# Side-chain edits to a minibinder against a flavin reductase

The target was a flavin reductase from Alphaproteobacteria, possibly one domain of the full protein.

Target sequence: MVDEKVPFAHAPNAIDDGENVTANDFWALLGQRVVGSTIVTVDGAGGPAGFLGLSASHVTSTPPTMVVSIDGKTSACAEIRRQRRFAINYLPATSQNLVDLFSGKAGVKGASRFSEGDWTSLKTGCPIYRDALGAADCQVEEIFDRHGVAIVLGRVVATMIKEDGIPLVHYHGRIVAFDQNGITI

Starting sequence of the 67-residue minibinder: SDVEEVLKERKITLDALQEEADAIAESADEDSQDGTYFELVEVGRKIAFKKRKFSELLKYYREKEKQ

A model of the two together, with the target as the first chain:
Amino acid sequence: MVDEKVPFAHAPNAIDDGENVTANDFWALLGQRVVGSTIVTVDGAGGPAGFLGLSASHVTSTPPTMVVSIDGKTSACAEIRRQRRFAINYLPATSQNLVDLFSGKAGVKGASRFSEGDWTSLKTGCPIYRDALGAADCQVEEIFDRHGVAIVLGRVVATMIKEDGIPLVHYHGRIVAFDQNGITI
Amino acid sequence: SDVEEVLKERKITLDALQEEADAIAESADEDSQDGTYFELVEVGRKIAFKKRKFSELLKYYREKEKQ
């Protein structure tokens, strides 16, 4: 018998029958999100550290606060906990090589991924990518631990932004390129 | 029967894709948190849409066998 509270029909194109959402189903769903690539960085005790970060989001502007989800096994996570700071660097389309570098595909690890001359600083000392479209320099406000992931709140204490530039964007797990005749708004 | 062949091909295809997904997940590097993100999205989409396609195919063959 149908429950008398059935305000909406079952959605078409459902992937699962309402059992458990699998990790594979979750990844398929995340493919529907347009994703801008960032490098999250910290100046660690043994040198700079960082990773390709796809979870950075704003929390509120009053005060300016960002959130990033960081796998606890990531080496930069330990440094962010120790140093209580991090930076978020928004990548331009011309820096696709950094995605390979900070995704582990280039075979280079640790501080060796930070070429001299490509990185600058703002207030905290965290590495700021010279060619980034923008960067948020953050001090850690609070960290919550869930499912082996550090959910890090960062108070934005300095910023850098460029007037122009084309962002590095992914959709369906693939890079979406823009040009003079591409999608604009 | 046609239904049995569809079920066999479904299992073989999905098992192979799941092995690929597991290998990608196991290749994650301590220095690269989201380094496998895009690959996991791609294989996850393949699995999701193959599951739906095989369900539709099975329904078609079940109806055909009733005729």

The site included a helical stretch of the target (N24 to Q32), strand residues such as L52 and H170, and loops bearing S75, K109 and H172. The binder faced it mainly with helix 2 and the preceding loop. All structures and changes in binding were computed, not measured. Each step edited the best design so far, called the reference. Edited positions always belong to the binder.

## Step 1. A48Y

A48, in helix 2, packed against target I15. Relative to the reference, A48Y sharply lowered predicted affinity. The variant could not be placed reliably on the target, perhaps because a ring needs more room than this methyl-sized contact offers.

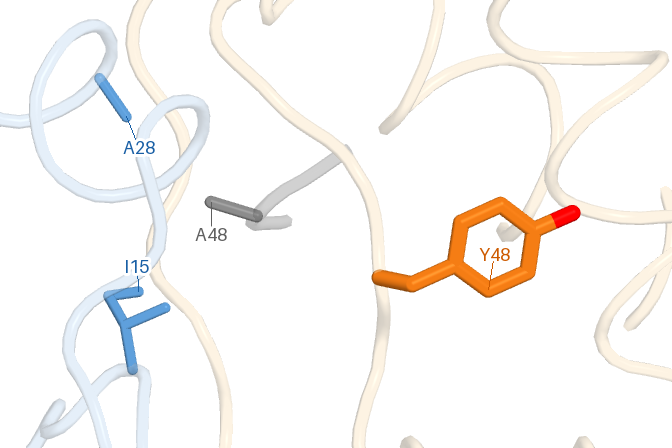
A48Y laid onto the earlier pose near target I15 and A28, with the old side chain gray, the new one orange and target residues blue. Each close-up shows one of several predicted models, with close polar atoms joined by dashes; a bond that most other predictions lack is treated as absent in the text.

## Step 2. E30H and A48I

Loop residue E30 shared a backbone hydrogen bond with target S75, and A48 lay against target I15. The double variant was predicted to be a far worse binder than the reference. Its binding mode was uncertain. Crowding at position 48 would fit step 1, but E30H may also have contributed.

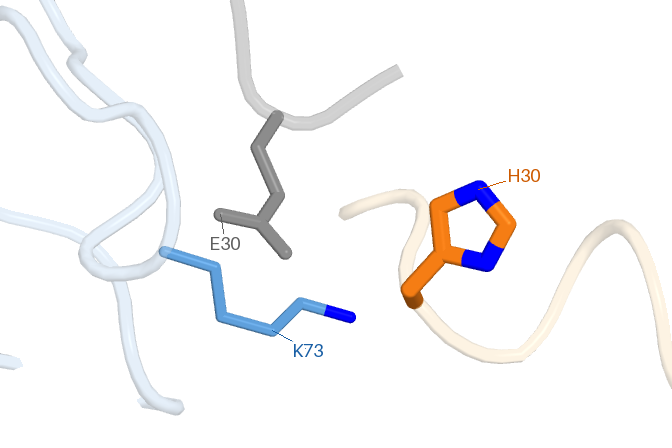
E30H laid onto the earlier pose near target K73.

## Step 3. D31E and K51E

Loop residue D31 hydrogen-bonded to target S75, G110 and R113, while K51 in helix 2 formed a salt bridge with target D25. With both edits in place, the modelled binder bound more loosely. E31 kept the S75 bond, packed on target K109 and paired with R113, but E51 had no steady partner, and nearby A48 lost target I15. Placing an acid opposite D25 was a plausible, untested cause.

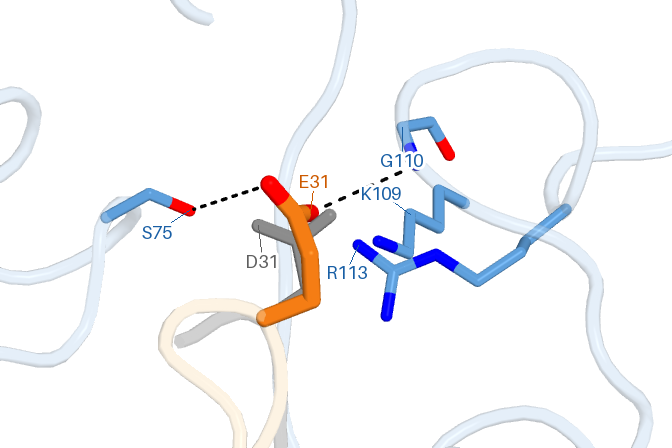
D31E with target S75, K109, G110 and R113.

## Step 4. Q33G

Loop residue Q33 packed on target F51, I70 and D71 and hydrogen-bonded to the backbone of S69 and D71. Per the model, Q33G enhanced recognition of the target, and it became the reference. G33 only grazed the surface, but binder D31 traded its earlier bonds for a backbone bond to target G104 and a salt bridge with K109. Glycine may have let the loop settle more favorably.

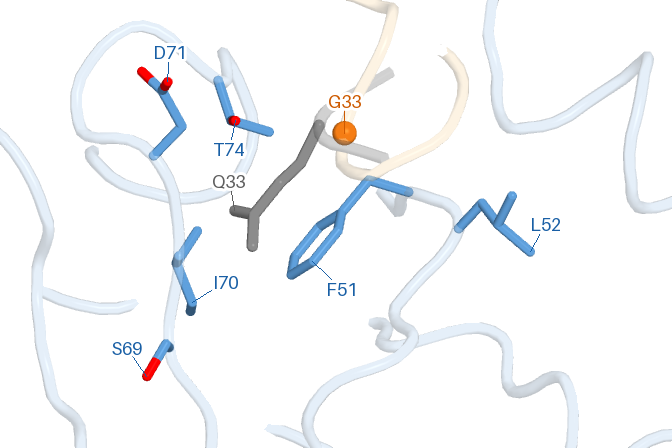
Q33G with target F51, L52, S69, I70, D71 and T74.

## Step 5. F38M

F38, in helix 2, packed on target L52, L54, V99, H170 and G173. The predicted affinity conferred by F38M roughly equalled that of the reference, which was retained. M38 lay against target H170, G173 and I175, suggesting that this patch did not require an aromatic ring.

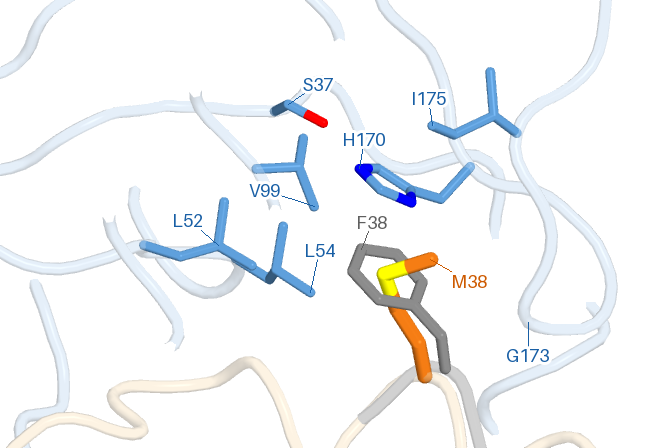
F38M with target L52, L54, V99, H170, G173 and I175.

## Step 6. Q18V and R45K

Q18, in helix 1, hydrogen-bonded to target N24. R45, in helix 2, packed on target A28 and H172 and hydrogen-bonded to Q32 and H172. The pair was assessed as a much worse binder in the prediction. No dependable pose emerged. Lysine keeps the charge but may not bridge partners as arginine's broad guanidinium group does, although the edits were not separated.

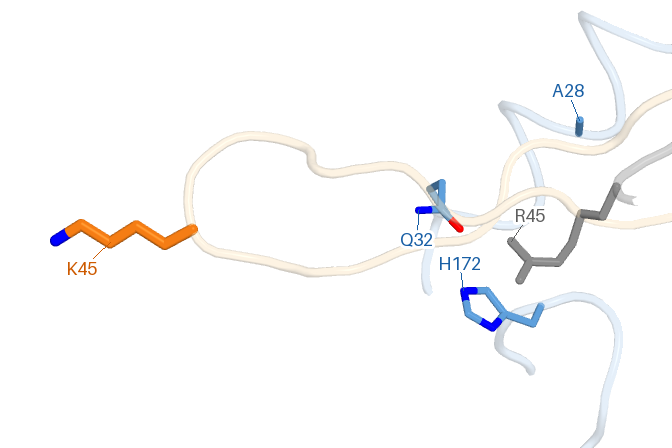
R45K laid onto the earlier pose near target A28, Q32 and H172.

## Step 7. E30P and E42Q

E30 packed on target S75 and bonded to it through the binder's backbone, while E42 in helix 2 formed a salt bridge with target R174. Relative to the reference, computed affinity fell steeply. The complex was poorly defined. Proline lacks a backbone NH and glutamine lacks a charge, so either contact could have suffered.

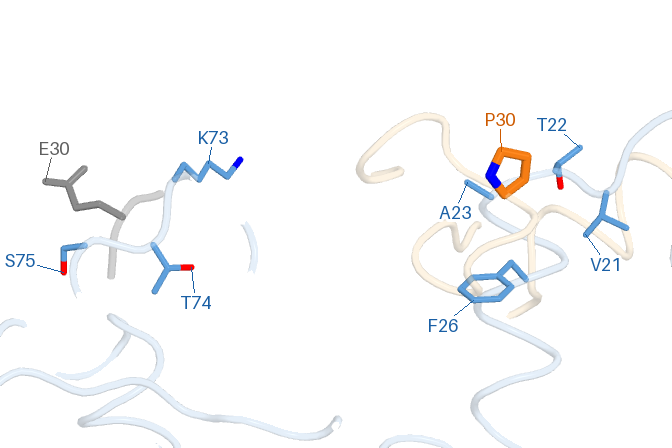
E30P laid onto the earlier pose near target K73, T74 and S75.

## Step 8. E30D and G44A

E30 rested on target S75, and G44 in helix 2 only brushed target N24 and A28. This variant was a worse predicted binder than the reference. D30 kept the bond between backbones but no longer packed on S75, and A44 packed on target N24, W27 and A28. Binder D31 lost its bonds to target G104 and K109, so a loop shift may have outweighed the added packing.

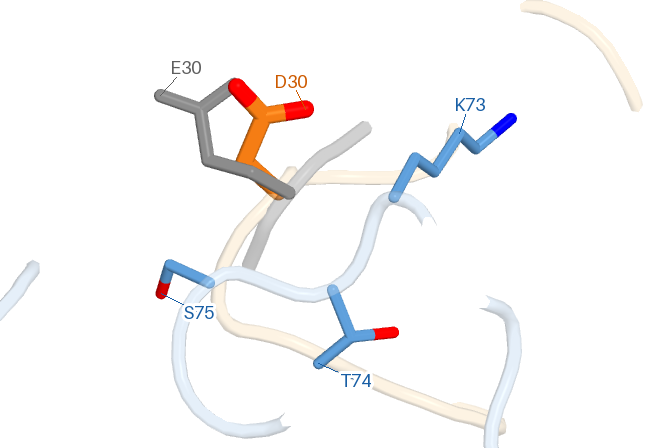
E30D with target K73, T74 and S75.

## Step 9. S32Y

Loop residue S32 made only glancing contact with target F102 and S103. With tyrosine there, the binder was expected to bind more loosely. Y32 packed on target S103, G104, V108 and K109 and hydrogen-bonded to the V108 backbone. However, binder D31 again lost G104 and its K109 salt bridge, suggesting that the ring competed for that surface.

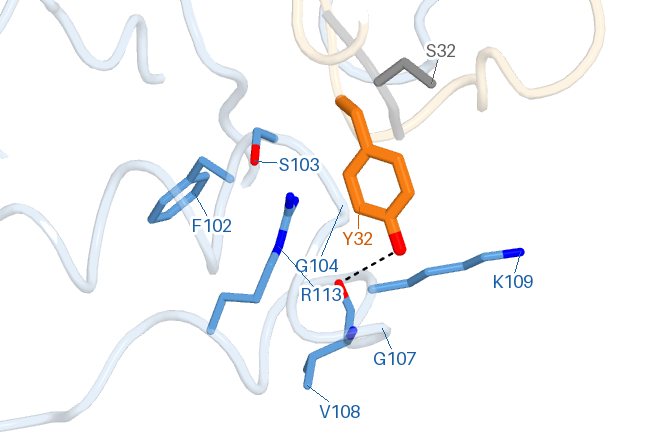
S32Y with target F102, S103, G104, V108 and K109.

## Step 10. L40F

L40, in helix 2, packed against target W27. Per the model, L40F severely impaired recognition. The binder's placement became unreliable, possibly because the larger, rigid ring could not fit against the tryptophan as leucine did.

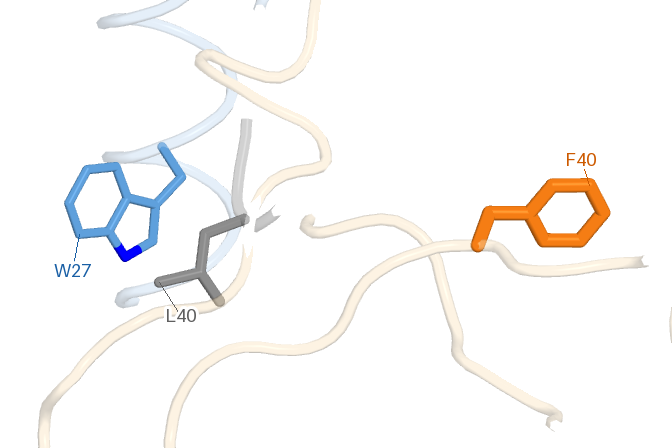
L40F laid onto the earlier pose beside target W27.

## Step 11. D31E and L40Y

D31 bonded to the backbone of target G104 and paired with K109, while L40 lay on target W27. The computed affinity conferred by these edits trailed the reference by a wide margin. No trustworthy arrangement was found. The result matched step 10 in disfavoring a ring at position 40, though the share due to D31E was unknown.

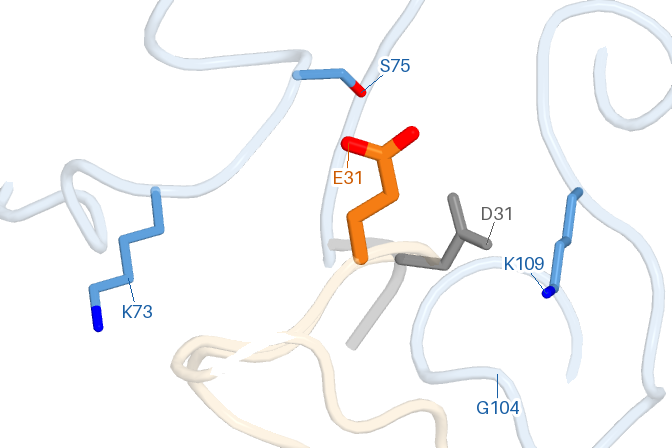
D31E with target K73, S75, G104 and K109.

## Step 12. E42Q

E42 paired with target R174 and was this time edited alone. The prediction marked E42Q as a much poorer binder. Its pose was unresolved, so the contacts could not show whether the missing salt bridge was responsible. This edit alone could have accounted for step 7, leaving the effect of E30P unknown.

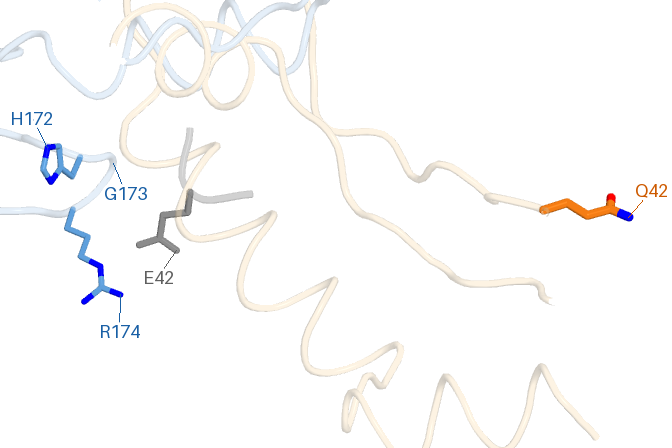
E42Q laid onto the earlier pose near target H172, G173 and R174.

## Step 13. A28V

The binder's A28, in the loop, made a backbone hydrogen bond to target K73. Relative to the reference, A28V neither raised nor lowered predicted affinity appreciably, and it was not kept. V28 only skimmed target D71 and K73, suggesting that the lost bond mattered little.

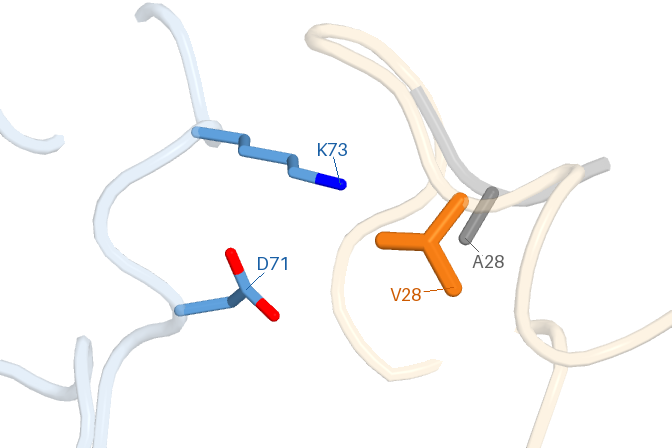
A28V with target D71 and K73.

## Step 14. F38N and E42R

F38 covered the patch around target L54 and H170, and E42, one helical turn away, paired with target R174. The double variant was a better predicted binder and became the reference. N38 hydrogen-bonded to target H170 and packed on G173 and R174, while R42 packed on G173 and bonded to its backbone. Elsewhere, binder R10 gained a salt bridge with target D17, and D31 exchanged target G104 and K109 for S75.

The new polar bonds may have compensated for the lost ring and charge pair, but neither edit could be credited alone. The R174 salt bridge and the D31 contacts gained in step 4 were evidently dispensable in this setting.

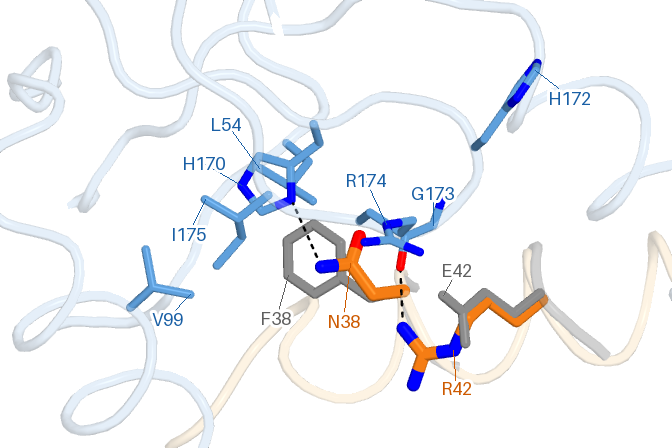
F38N and E42R with target L54, H170, G173 and R174.

## Step 15. Q18E and E39D

Q18 hydrogen-bonded to target N24, and E39 in helix 2 formed a salt bridge with target K105. With both edits in place, the modelled binder bound more tightly and became the reference. E18 and D39 each retained only marginal contact with those partners, so their own contacts did not explain the gain. The loop may have contributed, as binder E30 regained its packing on target S75 and D31 returned to G104 and K109.

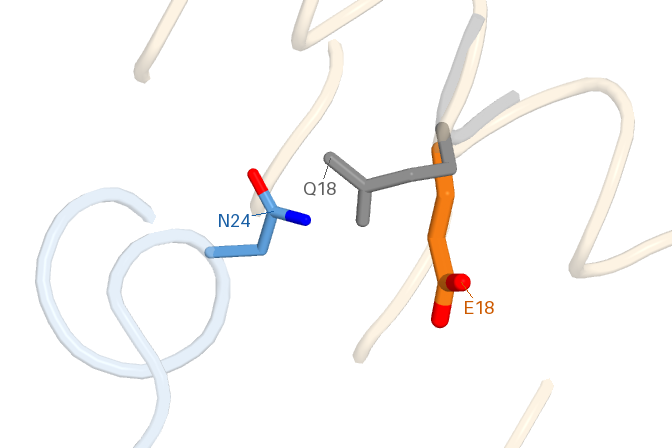
Q18E beside target N24.

## Step 16. G44P and R45Y

G44 lay lightly against target N24 and A28, and R45 bridged target Q32 and H172. Per the model, G44P with R45Y greatly impaired recognition. No convincing complex was obtained. Proline could have distorted helix 2, and tyrosine may have failed to reproduce arginine's hydrogen bonds.

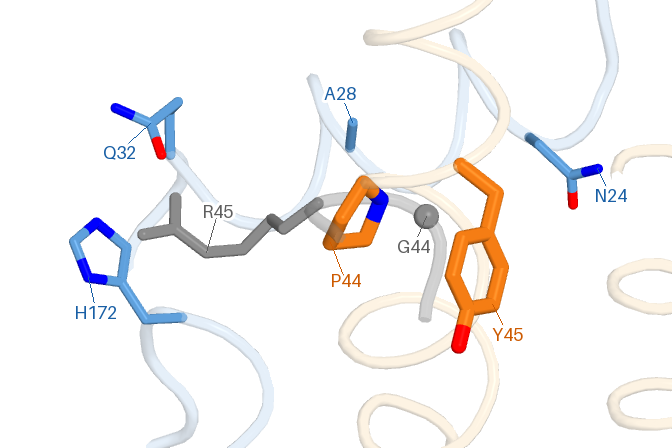
G44P and R45Y laid onto the earlier pose near target N24, A28, Q32 and H172.

## The final design and the target's preferences

The best design came from step 15 and carried Q18E, Q33G, F38N, E39D and E42R. It was predicted to bind far better than the start, with a confidently modelled interface.

Final sequence: SDVEEVLKERKITLDALEEEADAIAESADEDSGDGTYNDLVRVGRKIAFKKRKFSELLKYYREKEKQ

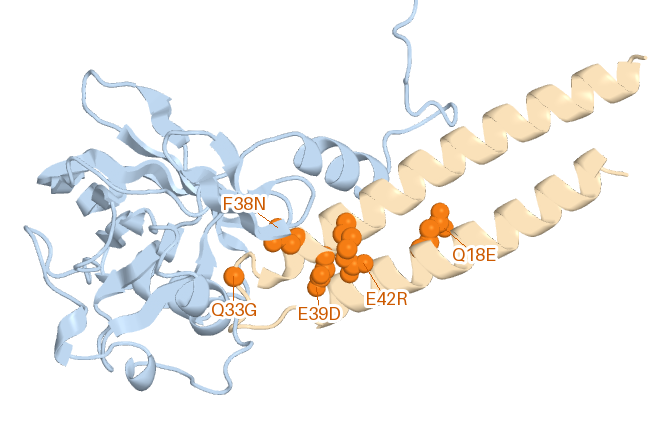
The final complex, with the target pale blue, the binder pale orange and side chains that differ from the start as orange spheres.

The predictions favored a helix with a close-fitting hydrophobic face. Binder Y37, L40 and V41 surrounded target W27, and small A48 met target I15. Polar side chains flanked this face: binder R45 bonded to target Q32 and H172, K51 paired with D17 and D25, and R52 reached N13. Binder N38, facing target H170, was favored together with R42, although R42 made no steady contact in the final complex. Y37, V41 and R52 were never edited, and R45 and K51 were changed only in pairs.

In the loop, the predictions favored glycine at position 33. The binder's backbone supplied much of the attachment there, with E30, D31 and D34 bonding to target S75, G104 and L52, respectively, and the acid of D31 pairing with K109.

The predictions disfavored aromatic rings at binder positions 32, 40 and 48, glutamine at 42 alongside F38, and the tested pairs that replaced R45 or K51. Added contacts alone were a poor guide, since Y32 gained them while predicted binding weakened, and G33 shed them while it improved.